Nanobody against an ArsR family transcriptional regulator: what each interface change did in prediction

The residue that stands out on this target is an arginine partway along a helix. It offers a positive charge and a long, partly greasy side chain, and the starting nanobody meets it with two acids and two hydrophobic residues. The target is a bacterial ArsR family transcriptional regulator, from a family best known for DNA-binding repressors, many of which sense metals. The structures and the verdicts below are all in silico, resting on a model's own judgement of each interface; nothing was measured.

Target sequence: MMSHEGELYRQHVRLSLLRCLVKAADYSLNDSILCDMLRAVRFSVTRDQVRGELYWLAEQGLLRIETYDTITVAVLTERGQDVAIGTASHPGIKRPSAR
Starting nanobody: QVQLVESGGGLVQAGGSLRLSCAASGRTSGIYLMAWFRQAPGKEREFVAAVDWLGFTEYADSVKGRFTISRDNAKNTVFLQMNSLKPEDTAVYYCAAVRGPPPYFDEEEFDYWGQGTQVTVSS

Structure prediction before any mutation:
Amino acid sequence: MMSHEGELYRQHVRLSLLRCLVKAADYSLNDSILCDMLRAVRFSVTRDQVRGELYWLAEQGLLRIETYDTITVAVLTERGQDVAIGTASHPGIKRPSAR
Amino acid sequence: QVQLVESGGGLVQAGGSLRLSCAASGRTSGIYLMAWFRQAPGKEREFVAAVDWLGFTEYADSVKGRFTISRDNAKNTVFLQMNSLKPEDTAVYYCAAVRGPPPYFDEEEFDYWGQGTQVTVSS
């Protein structure tokens, strides 16, 4: 029911995931580390929710998924880098500006 | 709680520069975003610039290319370098912070505010 506010929150989570990856070595982090990073700044997310957003971002071509046992590794694409820093936009991802 | 203290305001001629500082103290863990807002007499407070916990920055269109926000994570201090100042930049500049992610990066989402520092740009 709170789809509009819930949608903006998910867009923010997606932006933050891409931005964590931009700052990571080799533009790569696993879902457990990403979840920890977001929760450290009080995102209300679970590891399952983070993994779900990673798969969604992969469907959009903004990152790719590598699976190792139960670990999901996200690797940022060039398009994903552009969206994270704001040189490109995506309708499902919060714009880097305050508005 | 978080306390924010601005400094660096003053009187400057058009075309000049100023550097504002904002020091955060108290329970600063979990601060997601720090920002500068400004308010001219008789106008609503408006967003100027922000920097998030990862160092990514955002700017109002009116200041892009002239203002630069930066952050010293070791000191919990945020700076606003203001170049090519214009009379319309005259305002009280406020430092603001929000703990945890807001749904929006709007003024209403910031929980902590400094008392402001006056910037006056004369022609």

Numbering simply counts along each chain, so it won't match the usual antibody schemes. The arginine is R19 of the target. In the starting model, the binder's D52 and E58 (both CDR2) formed salt bridges with it, while L54 and F56 from the same loop packed against it. Nearby, target V41 and F43 made a hydrophobic patch under the binder's Y32, W53 and P101. More positive charge sat around the rim: target R42 near binder R99, and target R99 paired with binder D106. Watch the two R99s, one on each chain. The starting design is the first baseline.

The first mutant was L54→P, in CDR2. L54 lay against the target's R19 and C20. The change was predicted to be far worse, and the baseline stayed. The model could not settle on a placement for this mutant, so there are no new contacts to read. Proline's rigid ring probably suits this loop position poorly.

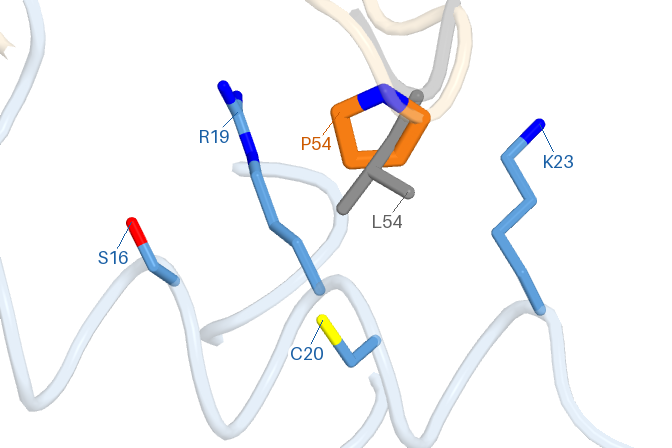
Close-up of L54→P with target residues S16, R19, C20 and K23; the old side chain is gray, the new one orange and the target's residues blue. Only one of the repeated predictions is pictured each time, with dashes for its possible hydrogen bonds; a bond that most other predictions lack is treated as absent in the text.

Next came a double mutant, W53→Y in CDR2 with P101→D in CDR3. W53 packed on target V41, and P101 on target F43. The pair scored far below the baseline, which was kept. Again no reliable pose came out. Putting a charged aspartate beside a hydrophobic phenylalanine is a plausible problem, but the two changes came together and the blame can't be divided.

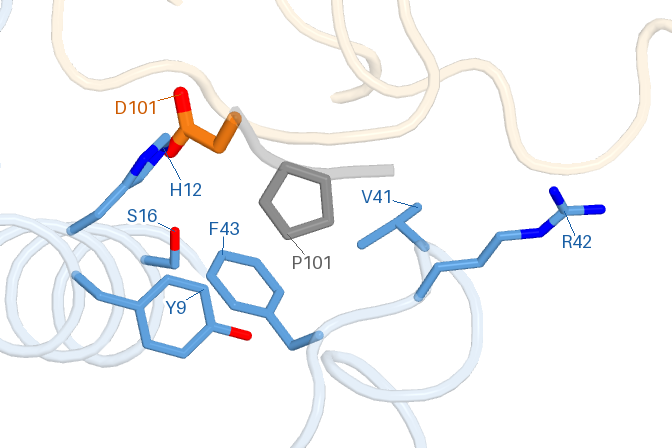
Close-up of P101→D, laid onto the earlier design's pose, with target residues Y9, H12, S16, V41, R42 and F43.

Back at position 54, another mutant carried L54→I, a swap between side chains of equal size and similar greasiness. The leucine's partners were still R19 and C20. By the model, this version was less likely to bind than the baseline, though the drop was smaller than for proline, and it was not carried forward. Isoleucine packed on the same two residues, so the contacts don't explain the loss; its different branching may simply fit less well.

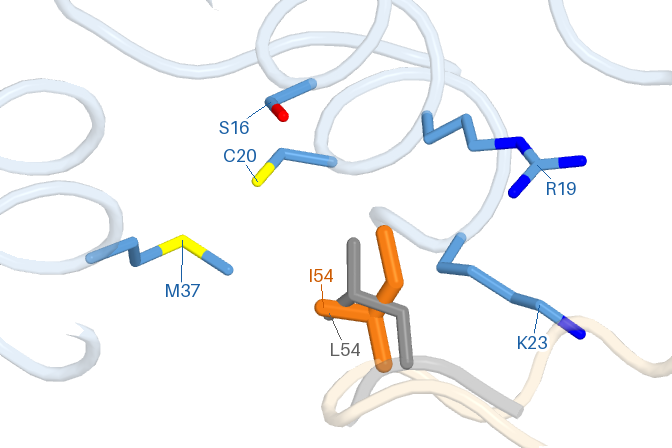
Close-up of L54→I with target residues S16, R19, C20, K23 and M37.

L54→Y put a large aromatic ring with a hydroxyl in the same spot against R19 and C20. It was a much poorer predicted binder, and the baseline held. The model gave no trustworthy pose. The likely reason is size: tyrosine is considerably bulkier than leucine.

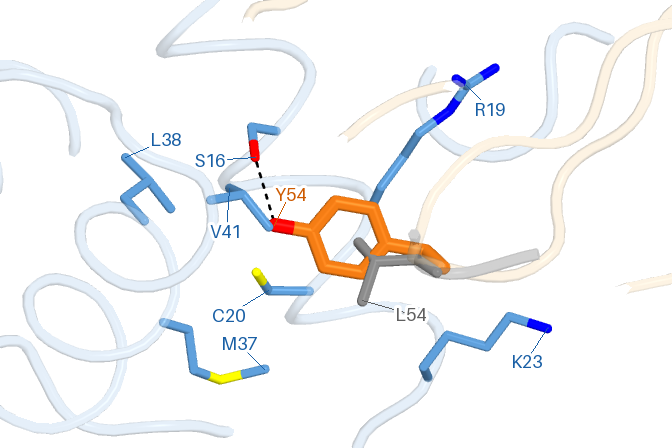
Close-up of L54→Y with target residues S16, R19, C20, K23, M37, L38 and V41.

The next mutant, L54→N, replaced the leucine that touched R19 and C20 with a polar side chain of about the same size. Affinity was expected to fall sharply, so the baseline didn't move. Here too the placement was too uncertain to interpret. Asparagine lacks leucine's hydrophobic character, which probably counts against it here.

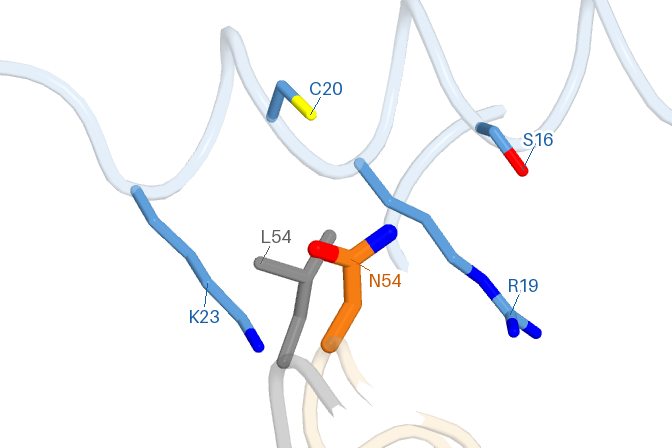
Close-up of L54→N with target residues S16, R19, C20 and K23.

F105→H moved the work to CDR3. F105 packed on the target's H12, S97 and A98. This mutant scored about level with the baseline, so the baseline was kept. The histidine made only slight contact with target L8 and K94, while the binder's F47, a framework residue, now packed on target R99. That new contact may have made up for what the smaller, more polar ring gave away.

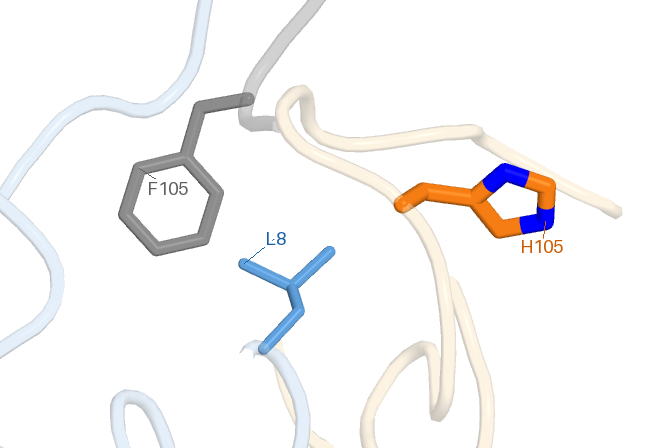
Close-up of F105→H, with the old binder laid onto the new pose, and target residue L8.

Another double mutant joined W53→V in CDR2 to G100→N in CDR3. W53 packed on target V41; G100 only grazed V41 and R42. The model rated the pair far less likely to bind, and the baseline stood. No dependable pose emerged. Valine offers much less surface than tryptophan and no aromatic ring, which may have hurt, but the asparagine could share the blame.

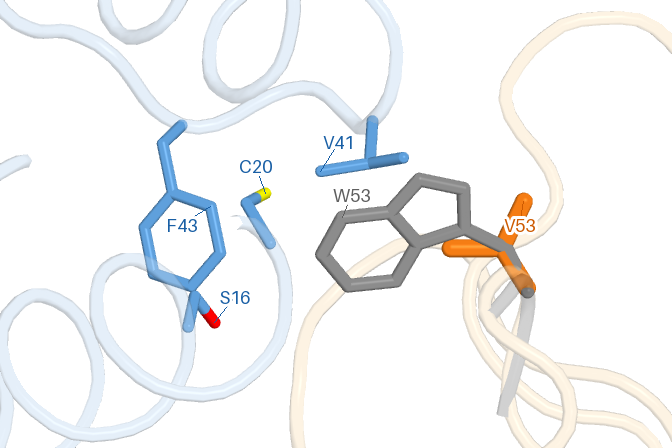
Close-up of W53→V with target residues S16, C20, V41 and F43.

Then came P102→K with Y104→M, both in CDR3. P102 made a hydrogen bond to target H12 through its backbone, and Y104 packed on target L8. There was no real difference from the baseline in prediction, and the baseline was retained. Both new side chains made only light contact, K102 with H12 and P96, M104 with S97 and R99. Elsewhere, W53 picked up C20 and M37, and F105 gained a backbone-to-backbone hydrogen bond with S97, while E58 lost its packing on S97. Gains and losses seem to have roughly cancelled.

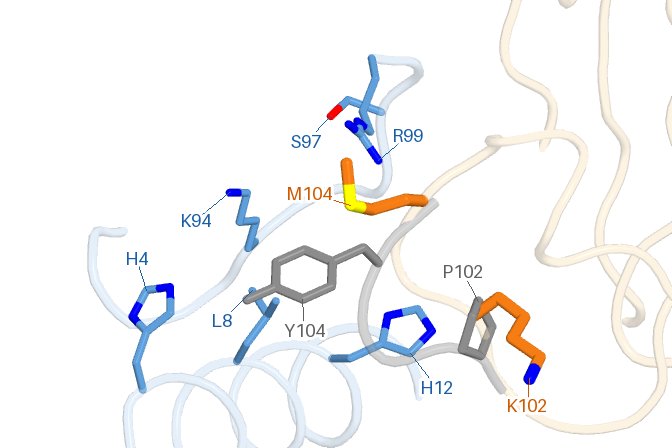
Close-up of Y104→M and P102→K with target residues H4, L8, H12, K94, S97 and R99.

E109→Y changed a CDR3 residue that had no steady contact with the target. This mutant was a better predicted binder than the starting design and became the new baseline. Y109 touched nothing steadily either. The one gain was a backbone-to-backbone hydrogen bond between the binder's G100 and target V41. The contacts don't show how position 109 would bring that about, so the cause stays open.

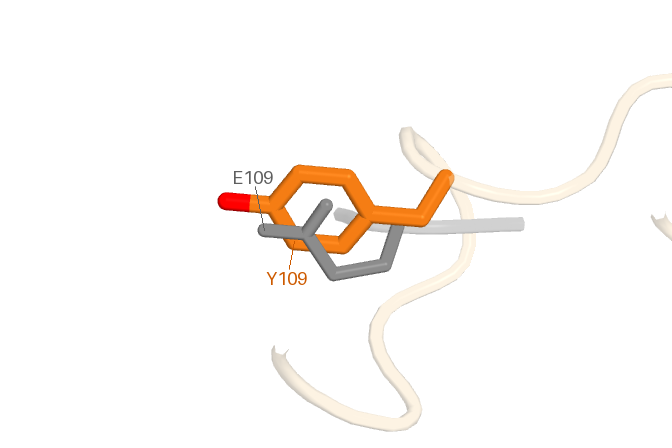
Close-up of E109→Y, where no target residue is close enough to be drawn.

With Y109 in place, the next mutant carried R99→Q in CDR3. The binder's R99 packed on target R42 with like charge facing like. The change scored above the baseline and replaced it. Q99 still packed on R42 and now formed a hydrogen bond with it, and P103 gained packing on target M2. Trading a repelling charge for a neutral, polar side chain is the probable reason.

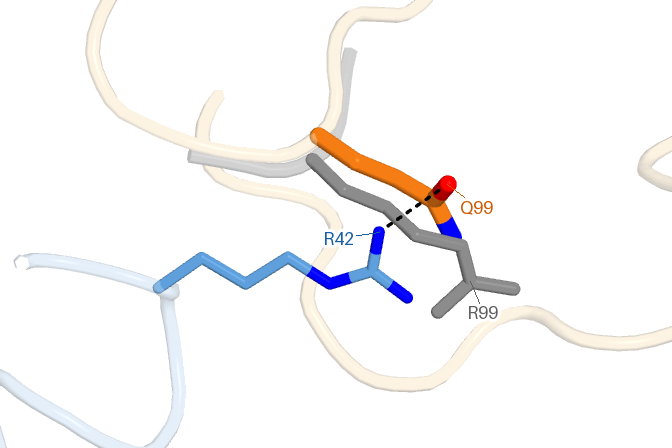
Close-up of R99→Q with target residue R42.

D106→G came next, also in CDR3, built on the baseline with Y109 and Q99. D106 held a salt bridge with the target's R99. The mutant was expected to have reduced affinity, so the baseline stayed. Glycine has no side chain to reach R99, and none of its contacts was steady. Y32 also lost its packing on H12, and Y104 its packing on L8. Losing the charge pair is the simplest explanation.

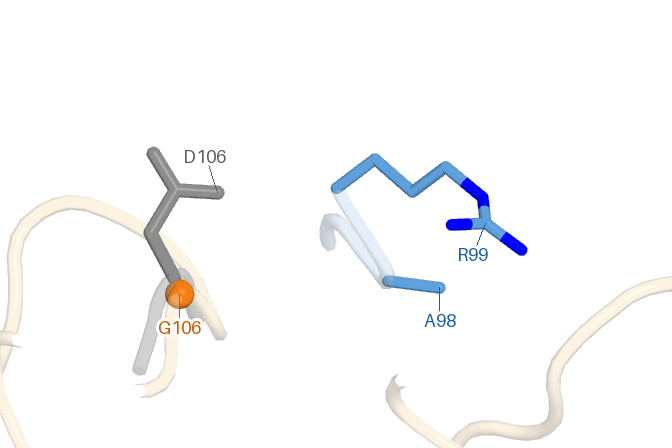
Close-up of D106→G with target residues A98 and R99.

A double mutant followed: Q99→R, restoring the original arginine, plus D106→E. Q99 hydrogen-bonded to and packed on target R42, and D106 paired with target R99. It came out far below the baseline and was dropped. R99 of the binder again sat like-charged against R42, and E106, though still acidic, held no steady contact. E58 did gain a hydrogen bond to the backbone of S97. Renewed repulsion and the lost salt bridge could both have contributed, in unknown shares.

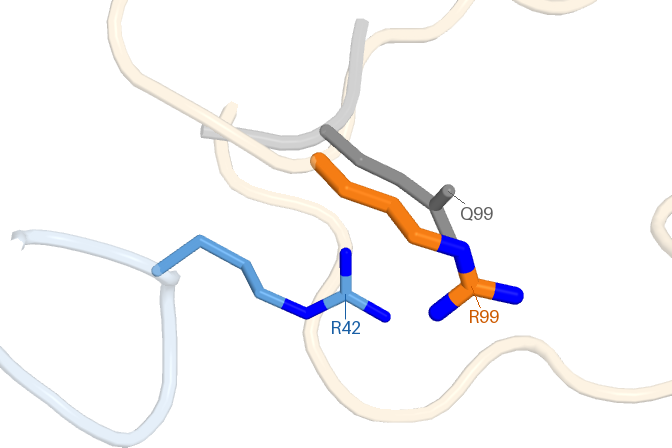
Close-up of Q99→R with target residue R42.

T57→A in CDR2 was then combined with D106→G. T57 had no steady contact, while D106 bridged to target R99. By the model, this pair was far less likely to bind than the baseline, which was kept. Neither new residue held a steady contact. P102 gained its backbone hydrogen bond to H12, but P103 lost M2 and Y104 lost L8. The missing salt bridge fits a loss, as it did for D106→G alone; what T57→A added can't be read from the contacts.

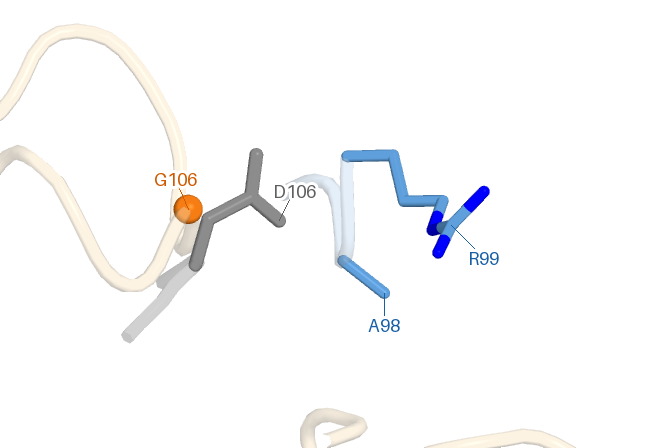
Close-up of D106→G, from the mutant that also carried T57→A, with target residues A98 and R99.

P103→L changed a CDR3 proline that packed on target M2 and made a backbone hydrogen bond to target K94. The result was a poorer predicted binder, leaving the baseline as it was. L103 packed on target E5 instead, and both earlier contacts were gone, although P102 gained a backbone hydrogen bond to H12. A greasy leucine beside a charged glutamate is probably a poor exchange.

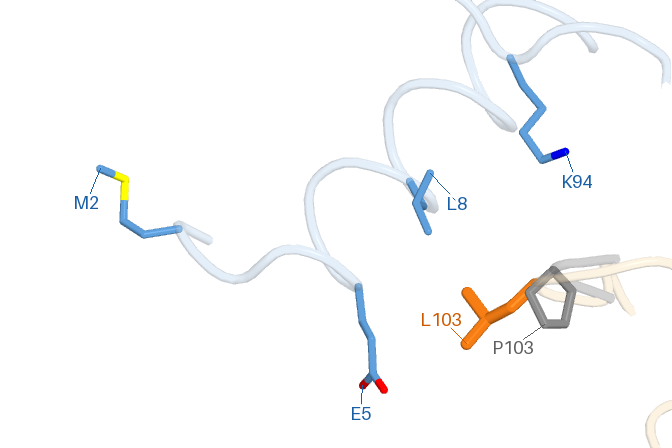
Close-up of P103→L with target residues M2, E5, L8 and K94.

The following mutant paired S29→D with L33→A, both in CDR1. S29 made only slight contact with target R42, and L33 had no steady contact. Together they were predicted to enhance affinity, and the pair became the new baseline. D29 formed a salt bridge with R42, while A33 still touched nothing steadily. E58 gained packing on S97 and hydrogen bonds to the backbone of S97 and A98; P101 lost H12 and P103 lost M2. The new opposite-charge pair is the likeliest help, though L33→A was never tested apart from it.

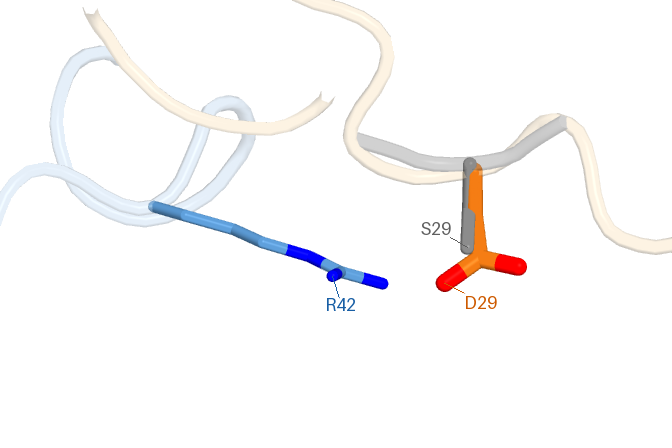
Close-up of S29→D with target residue R42.

On that baseline, D106→F replaced the acid paired with target R99 by an aromatic ring. The two scored about the same, and the baseline was kept. F106 packed on R99 in place of the salt bridge, while Y104 lost its own packing there. An aromatic ring can sit well against an arginine, which may have offset the lost charge pair.

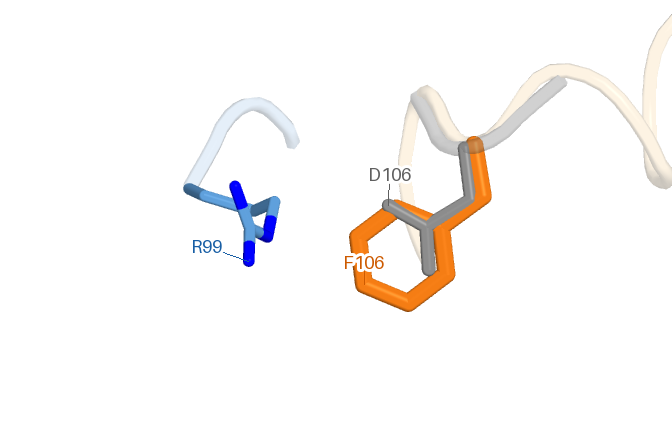
Close-up of D106→F with target residue R99.

The best design overall was therefore the start plus E109→Y, R99→Q, S29→D and L33→A, and the model ranked it far above the starting nanobody, with a confident interface.

Final nanobody: QVQLVESGGGLVQAGGSLRLSCAASGRTDGIYAMAWFRQAPGKEREFVAAVDWLGFTEYADSVKGRFTISRDNAKNTVFLQMNSLKPEDTAVYYCAAVQGPPPYFDEEYFDYWGQGTQVTVSS

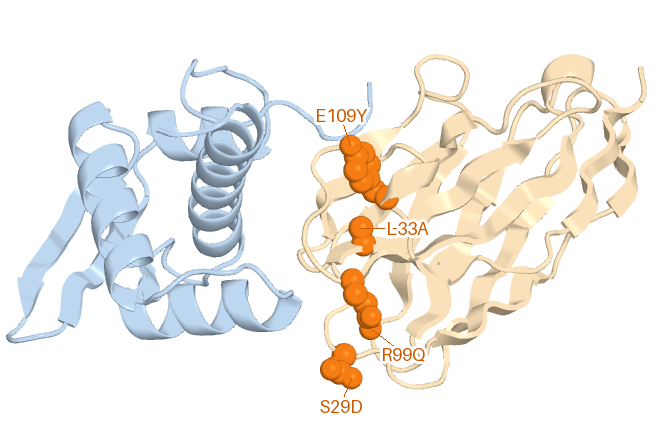
The whole final complex, with the target pale blue, the binder pale orange and the side chains that differ from the start as orange spheres.

So what do the predictions favor against this target? Around R19, they favor acids at 52 and a leucine at 54. Proline, isoleucine, tyrosine and asparagine all did worse at 54, so being hydrophobic is not enough there. D52, F56 and E58 were never varied; in the final model D52 bridges to R19, F56 packs around it, and E58 has turned to S97 and A98.

For the V41 and F43 patch, the final model uses Y32, W53 and P101. Keeping the tryptophan looks prudent, but both of its replacements came with a second change, so that lesson is tentative.

R42 favors a neutral polar partner at 99 over another positive charge, and probably an acid at 29. Target R99 wants something at 106 that truly engages it: aspartate by charge or phenylalanine by packing. Glycine lost that contact, and glutamate did not make it in its one, combined test. Proline at 103 is favored over leucine, while 105 tolerated histidine, and 102 and 104 tolerated a joint change. Tyrosine at 109 helped for reasons the contacts don't reveal.

In short, give this target acids or neutral polar groups near its arginines, a well-fitted hydrophobic core in CDR2, and no extra positive charge facing R42.